Q: The target, a PilZ domain-containing protein from Thiotrichaceae, ends in a phenylalanine that lies within a nanobody's modelled binding site.

The target sequence is: MENEYPPRPPRKELLFYLNILDEKTHEPLGHLVNLSNEGMMIIITDKLSAFQKGQVKNVSLQLPDFDEFTKKFINLQVEIRWMKPDINPTLYRIGCYFVEINSDDLPIIKQVQDVLGF

The starting nanobody is: QVQLQESGGGTVQPGGSLKLSCSAAPESSFRITAMGWFRQAPGQEREFVAGIFLNTNRPYYADSVKGRFTISRDNAMNAVYLQMNSVKAEDTAVYYCAALAFDPDDSENVLYEYWGQGTQVTVSS

Here is the predicted structure of the unmutated complex.
Amino acid sequence: MENEYPPRPPRKELLFYLNILDEKTHEPLGHLVNLSNEGMMIIITDKLSAFQKGQVKNVSLQLPDFDEFTKKFINLQVEIRWMKPDINPTLYRIGCYFVEINSDDLPIIKQVQDVLGF
Amino acid sequence: QVQLQESGGGTVQPGGSLKLSCSAAPESSFRITAMGWFRQAPGQEREFVAGIFLNTNRPYYADSVKGRFTISRDNAMNAVYLQMNSVKAEDTAVYYCAALAFDPDDSENVLYEYWGQGTQVTVSS
């Protein structure tokens, strides 16, 4: 029998969620579920082995497709601070802190927060 | 949790109009940040149609419906509407209302999507 909690497939057209990609390979890693000036929380469905507490990763955050966002993505360096199961047990929540934010990107982070109501 | 209820689906002739409605009933503390519509035709993946971010009141549309469909909201009722004009055969699908919401009283404030049951729209002559 199939799992009642099927893996969430990566989808380019999920415009409610903003995708998180590996910066080098552009492989989908998960999607954004919380955002602050200091970090973000993402949900992943597979490739949990690609994440390890304390690891520093280079990721790309998809931006909303609105005129005020002239870029489609911004690149961020994050440290994985914790990992735990989501309420859907086939998914994991990953909490990350920003190691360093480009000064041009901080206003964009704030704009994304405003759009999502954070 | 957020409960979503769609209405207004049915059969419409090509070039005609139809209005879909979705009401949201969030549990007491939940904050809805966006509402919108997706659709799925037989044998196809679910695709985005239109959405509105409630904090900014910014509507946005898939390219395939721009100029034909209009999303609007009623702040007093936690409801969104999809006005479908100049409908085409390719608009035939099950239309799903969706919402993004989080609980500000939850220490983690995780943004989740919530889905309605879907309402059938059939464009036929």

What surrounds that phenylalanine?

A: Target F118 meets the binder's CDR3, which also reaches target F16, Y17, V33, K84 and R93. CDR2 covers target F66, E68, V115 and L116. Numbering is sequential along each chain, with no antibody scheme. However plausible, all structures and binding effects here are computed, not measured.

Q: Call the best design so far the parent sequence. Is binder E113->V, in CDR3, a downgrade from it?

A: No, it is a predicted upgrade and becomes the parent sequence. Valine keeps glutamate's packing and backbone hydrogen bond with target Y17 and also reaches F16. A nonpolar side chain probably suits these rings better than a charge. Elsewhere, binder R31 gains a hydrogen bond to the backbone of target G117, while binder N55 loses contact there.

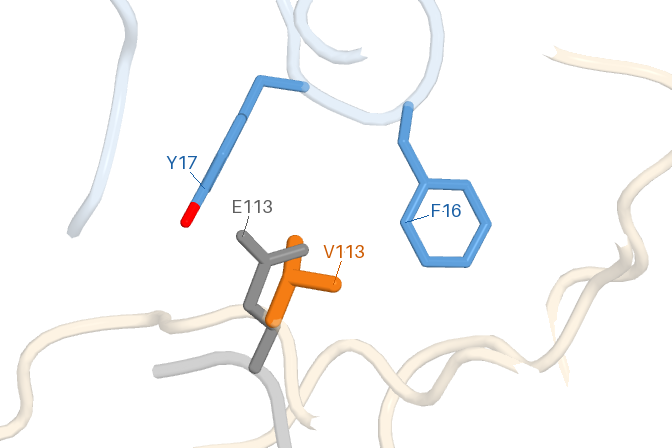
E113->V beside target F16 and Y17, with the old side chain gray, the new one orange and target residues blue. Dashes in these pictures mark polar contacts in a single prediction; the text follows the consensus of the predictions, so the two can differ.

Q: True or false: L100->P, in CDR3, would outperform the parent sequence.

A: False, it is predicted to underperform. Leucine rests against target F16 and Y17, whereas proline reaches only F16. Binder F102 also loses target F118, so proline's rigid backbone may disturb the loop.

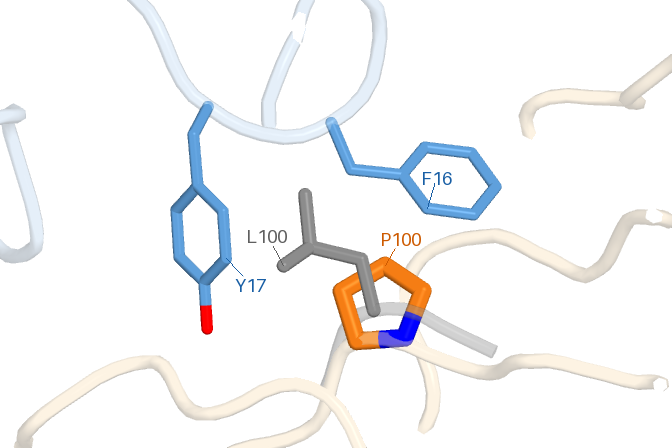
L100->P beside target F16 and Y17.

Q: Would a design with L111->F, in CDR3, outcompete the parent sequence?

A: No, it is expected to lose. Both residues pair backbones with target V33 and touch V33 and F118, but phenylalanine trades target L116 for N34 and G117. Binder T33 also loses target L116, and binder T56 loses target V115. Despite new contacts elsewhere, the larger ring seems to fit less well.

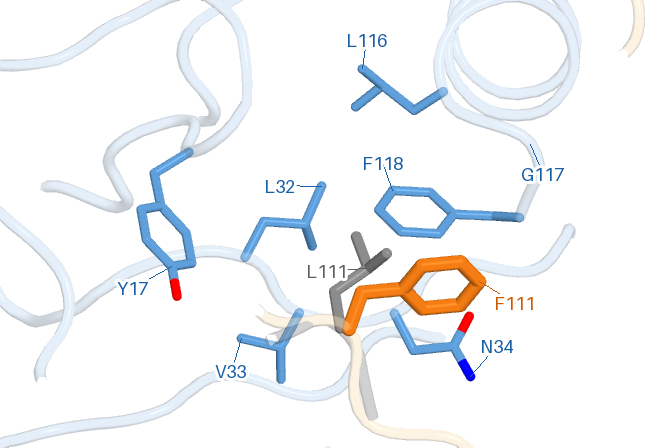
L111->F among target V33, N34, L116, G117 and F118.

Q: How does Y112->E, in CDR3, compare with the parent sequence?

A: It is predicted to match it, and is not kept. Tyrosine touches target P6, I43, D86 and I87 and hydrogen-bonds to D86 and R93. Glutamate gives this up and sits near the like-charged D86, but forms a salt bridge with R93, which may compensate.

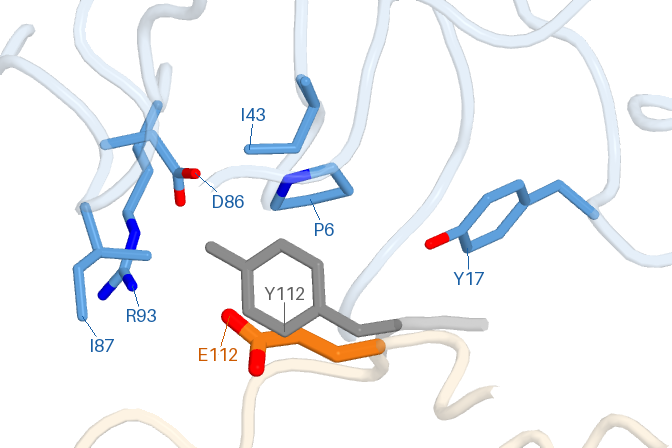
Y112->E near target I43, D86, I87 and R93.

Q: Does R58->P, in CDR2, weaken or strengthen the binder's grip?

A: It greatly weakens the predicted grip. Arginine lies against target F66 and forms a salt bridge with E68. The proline design cannot be placed reliably on the target, so its contacts are unknown. Losing the charge and constraining the backbone could both contribute.

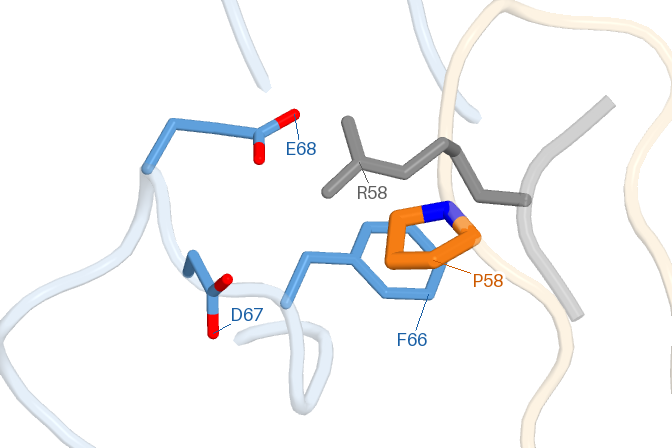
R58->P laid onto the parent sequence's pose, near target F66, D67 and E68.

Q: Should E108->R, in CDR3, be considered a downgrade?

A: Yes, a predicted downgrade. Glutamate forms salt bridges with target K84 and R93. Arginine loses them and brings its positive charge close to K84, suggesting that this basic patch prefers an acidic partner.

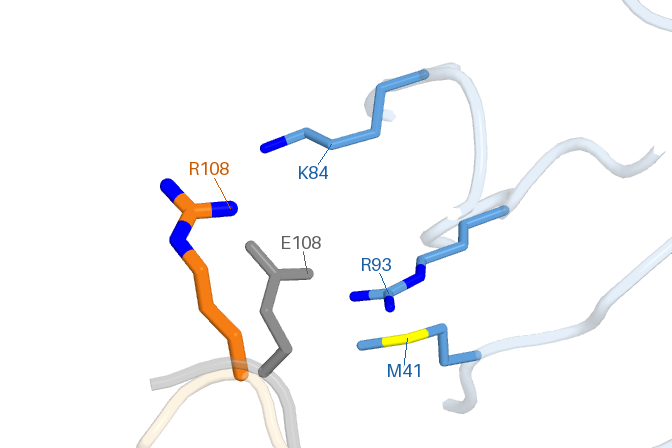
E108->R near target M41, K84 and R93.

Q: True or false: combining G36->L in CDR1, R58->V and Y60->W in CDR2, and F102->I in CDR3 would outperform the parent sequence.

A: False, it is predicted to fall far short. Binder G36 grazes target F16, while L36 finds no steady partner. V58 loses arginine's hold on target F66 and its salt bridge to E68. Position 60 switches from target F16 to F66, and I102 gives up target F118. The whole binder shifts, gaining some contacts but pulling its A34, F38 and A98 off target F16. No single substitution can be assigned the blame.

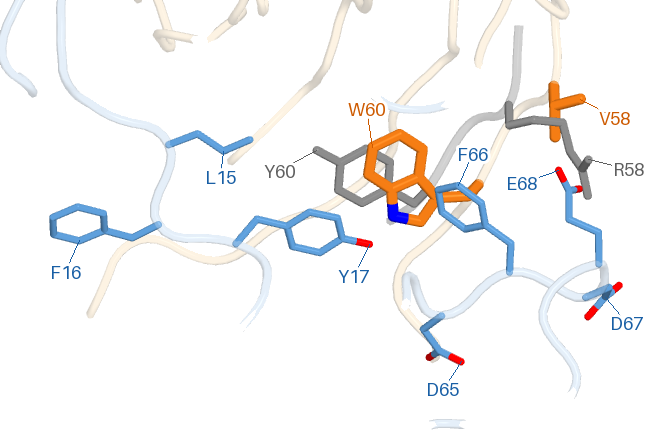
Y60->W and R58->V near target L15, F16, F66 and E68.

Q: Would Y112->W, in CDR3, outcompete the parent sequence?

A: No, the prediction is that it loses. Tryptophan still touches target I43 and D86, but loses P6, I87 and the hydrogen bonds to D86 and R93. Glutamate here sheds more packing yet ties, so lost packing alone does not explain this. The bulkier ring may be harder to accommodate.

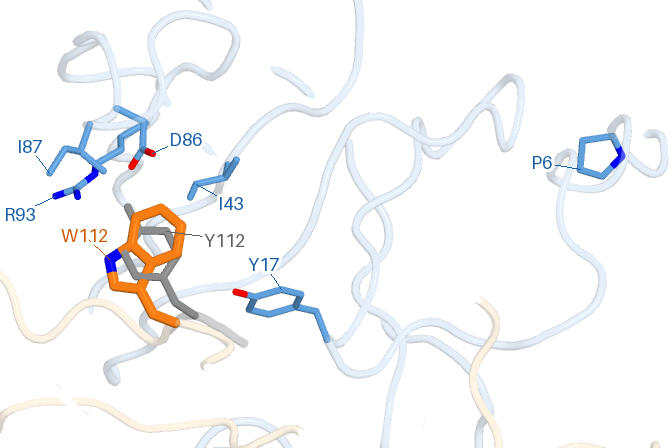
Y112->W near target P6, I43, D86, I87 and R93.

Q: Evaluate T56->V, in CDR2, against the parent sequence.

A: It is predicted to outperform it and is carried forward. Both side chains touch target V115, so the contacts offer no clear explanation. Valine replaces threonine's hydroxyl with a methyl, which plausibly suits that nonpolar neighbor.

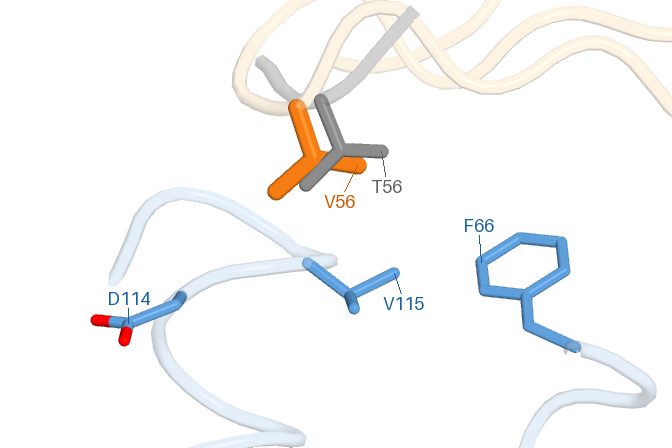
T56->V near target F66, D114 and V115.

Q: Do T33->S in CDR1, L54->V in CDR2, and N109->R and Y112->E in CDR3 together weaken or strengthen the grip?

A: They strengthen the predicted grip, and all four enter the parent sequence. Binder S33 keeps threonine's contact with target L116 and adds a hydrogen bond to its backbone. Position 54 has no steady contact either way, and position 109 still only brushes target V33, N34 and F118. Binder E112 loses tyrosine's packing and hydrogen bonds and sits near target D86, this time without a salt bridge to R93.

Elsewhere, binder F53 gains target P64, binder V56 gains target F66, and binder N55 hydrogen-bonds to the backbone of target V115, though binder L111 loses target L116. Closer seating of CDR1 and CDR2 may explain the gain, but the credit belongs to the set.

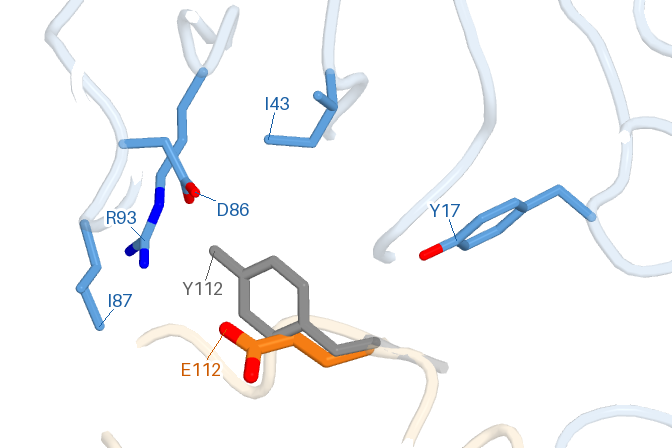
Y112->E near target Y17, I43, D86, I87 and R93.

Q: Is a design with S33->F in CDR1, F53->G in CDR2, and F102->I and V110->W in CDR3 a downgrade?

A: Yes, a large predicted downgrade, with no dependable placement on the target. In the parent sequence, S33 bonds to target L116, F53 spans target P64, F66, V115 and L116, F102 covers target G117 and F118, and V110 nestles against target V33, M41 and R93. The substitutions may hollow out some contacts while crowding others, but their effects cannot be separated.

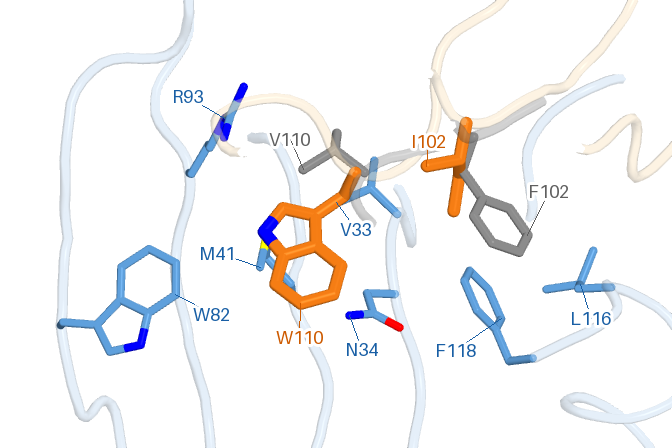
V110->W and F102->I laid onto the parent sequence's pose, near target V33, M41, R93 and F118.

Q: True or false: L100->K, in CDR3, would outperform the parent sequence.

A: False, it is expected to underperform by a wide margin. Lysine keeps contact with target F16 and hydrogen-bonds to its backbone, but loses Y17, as proline does. Binder S33 and F53 also lose some packing. Covering both target rings probably matters, and burying a charge beside them may cost more still.

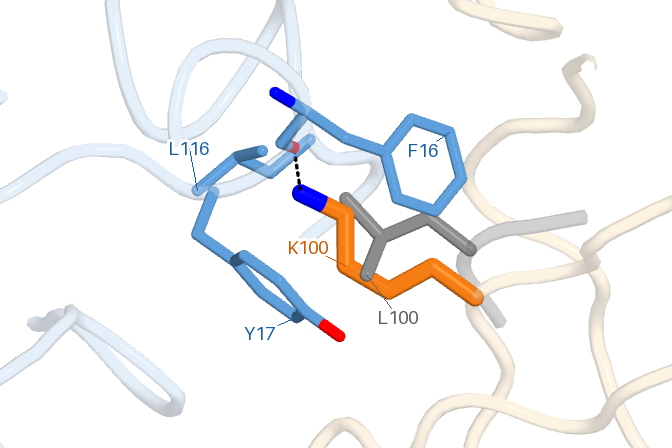
L100->K beside target F16, Y17 and L116.

Q: Would F102->R, in CDR3, outcompete the parent sequence?

A: No, it is predicted to lose. Phenylalanine lies against target G117 and F118. Arginine still touches F118 and hydrogen-bonds to the G117 backbone, and binder D106 gains a salt bridge with target R93, while binder V56 loses target F66. The new polar contacts apparently do not repay the loss of the aromatic ring.

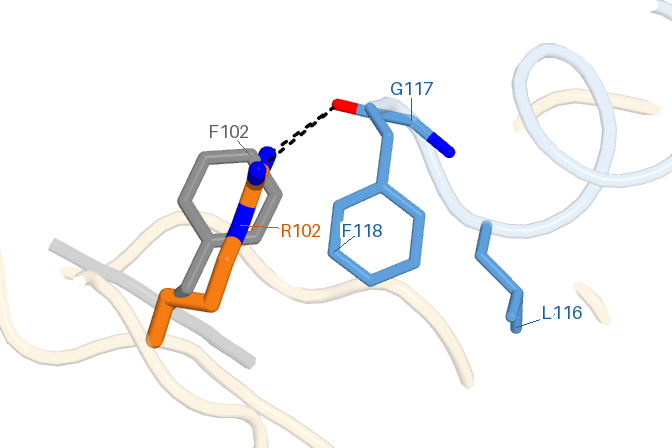
F102->R beside target L116, G117 and F118.

Q: Evaluate G36->T, in CDR1, against the parent sequence.

A: It is predicted to underperform. Threonine presses on target F16, which glycine only skims. However, binder S33 loses packing with target L116, binder F53 leaves target P64, and binder N55 moves its hydrogen bonding from target V115 to D114. Added bulk may nudge the binder out of its seat.

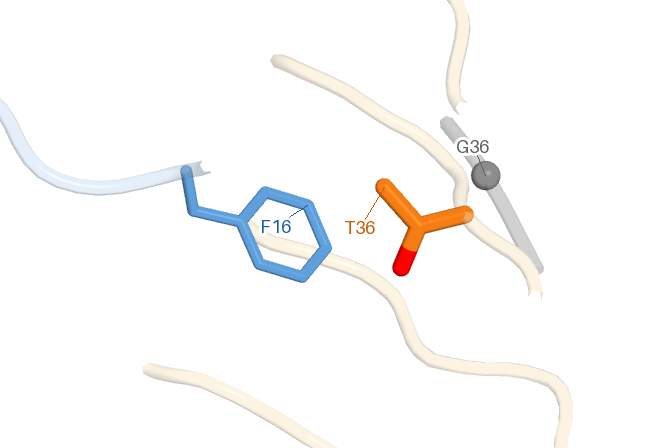
G36->T beside target F16.

Q: Does R58->F, in CDR2, weaken or strengthen the grip?

A: It weakens the modelled grip. Phenylalanine preserves the contact with target F66 but cannot form the salt bridge to E68. Proline and valine also lack that charge, so arginine probably suits this spot by supplying both packing and charge.

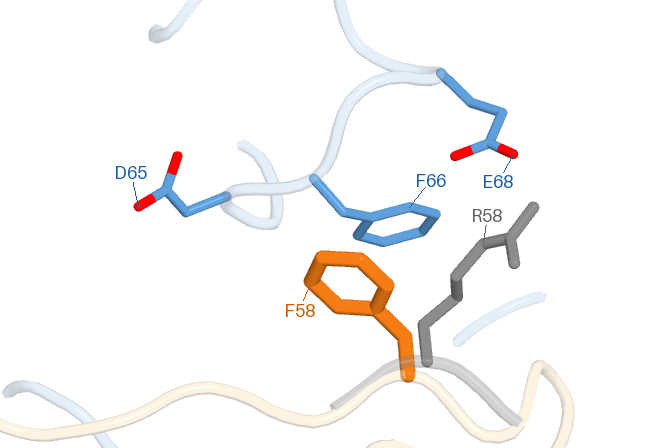
R58->F near target D65, F66 and E68.

Q: Which design is best overall?

A: The one carrying T33->S, L54->V, T56->V, N109->R, Y112->E and E113->V. It is predicted to bind far better than the start, with a confidently modelled interface.

Its sequence is: QVQLQESGGGTVQPGGSLKLSCSAAPESSFRISAMGWFRQAPGQEREFVAGIFVNVNRPYYADSVKGRFTISRDNAMNAVYLQMNSVKAEDTAVYYCAALAFDPDDSERVLEVYWGQGTQVTVSS

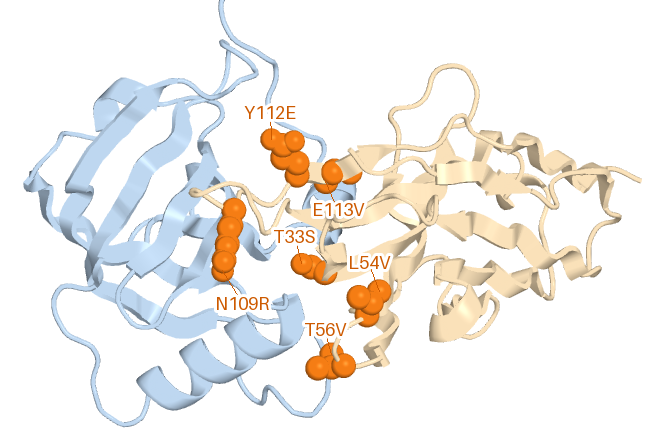
The whole final complex, with the target pale blue, the binder pale orange and side chains that differ from the start as orange spheres.

Q: What does this target want from a binder?

A: The predictions favor nonpolar cover for the target's aromatic rings: binder L100 and V113 on target F16 and Y17, binder F102 and L111 on target F118, and binder F53 and V56 across target F66 and V115. They also favor complementary charges, with binder R58 facing target E68 and binder E108 facing target K84 and R93. Binder S33 bonds to the backbone of target L116 and binder V110 fits against target V33 and M41, though these, like F53, are never changed alone. Binder position 112 accepts tyrosine or glutamate.

In the binder, the predictions disfavor proline or lysine at 100, arginine at 102, removing the charge at 58 or reversing it at 108, and extra bulk at 36, 111 or 112.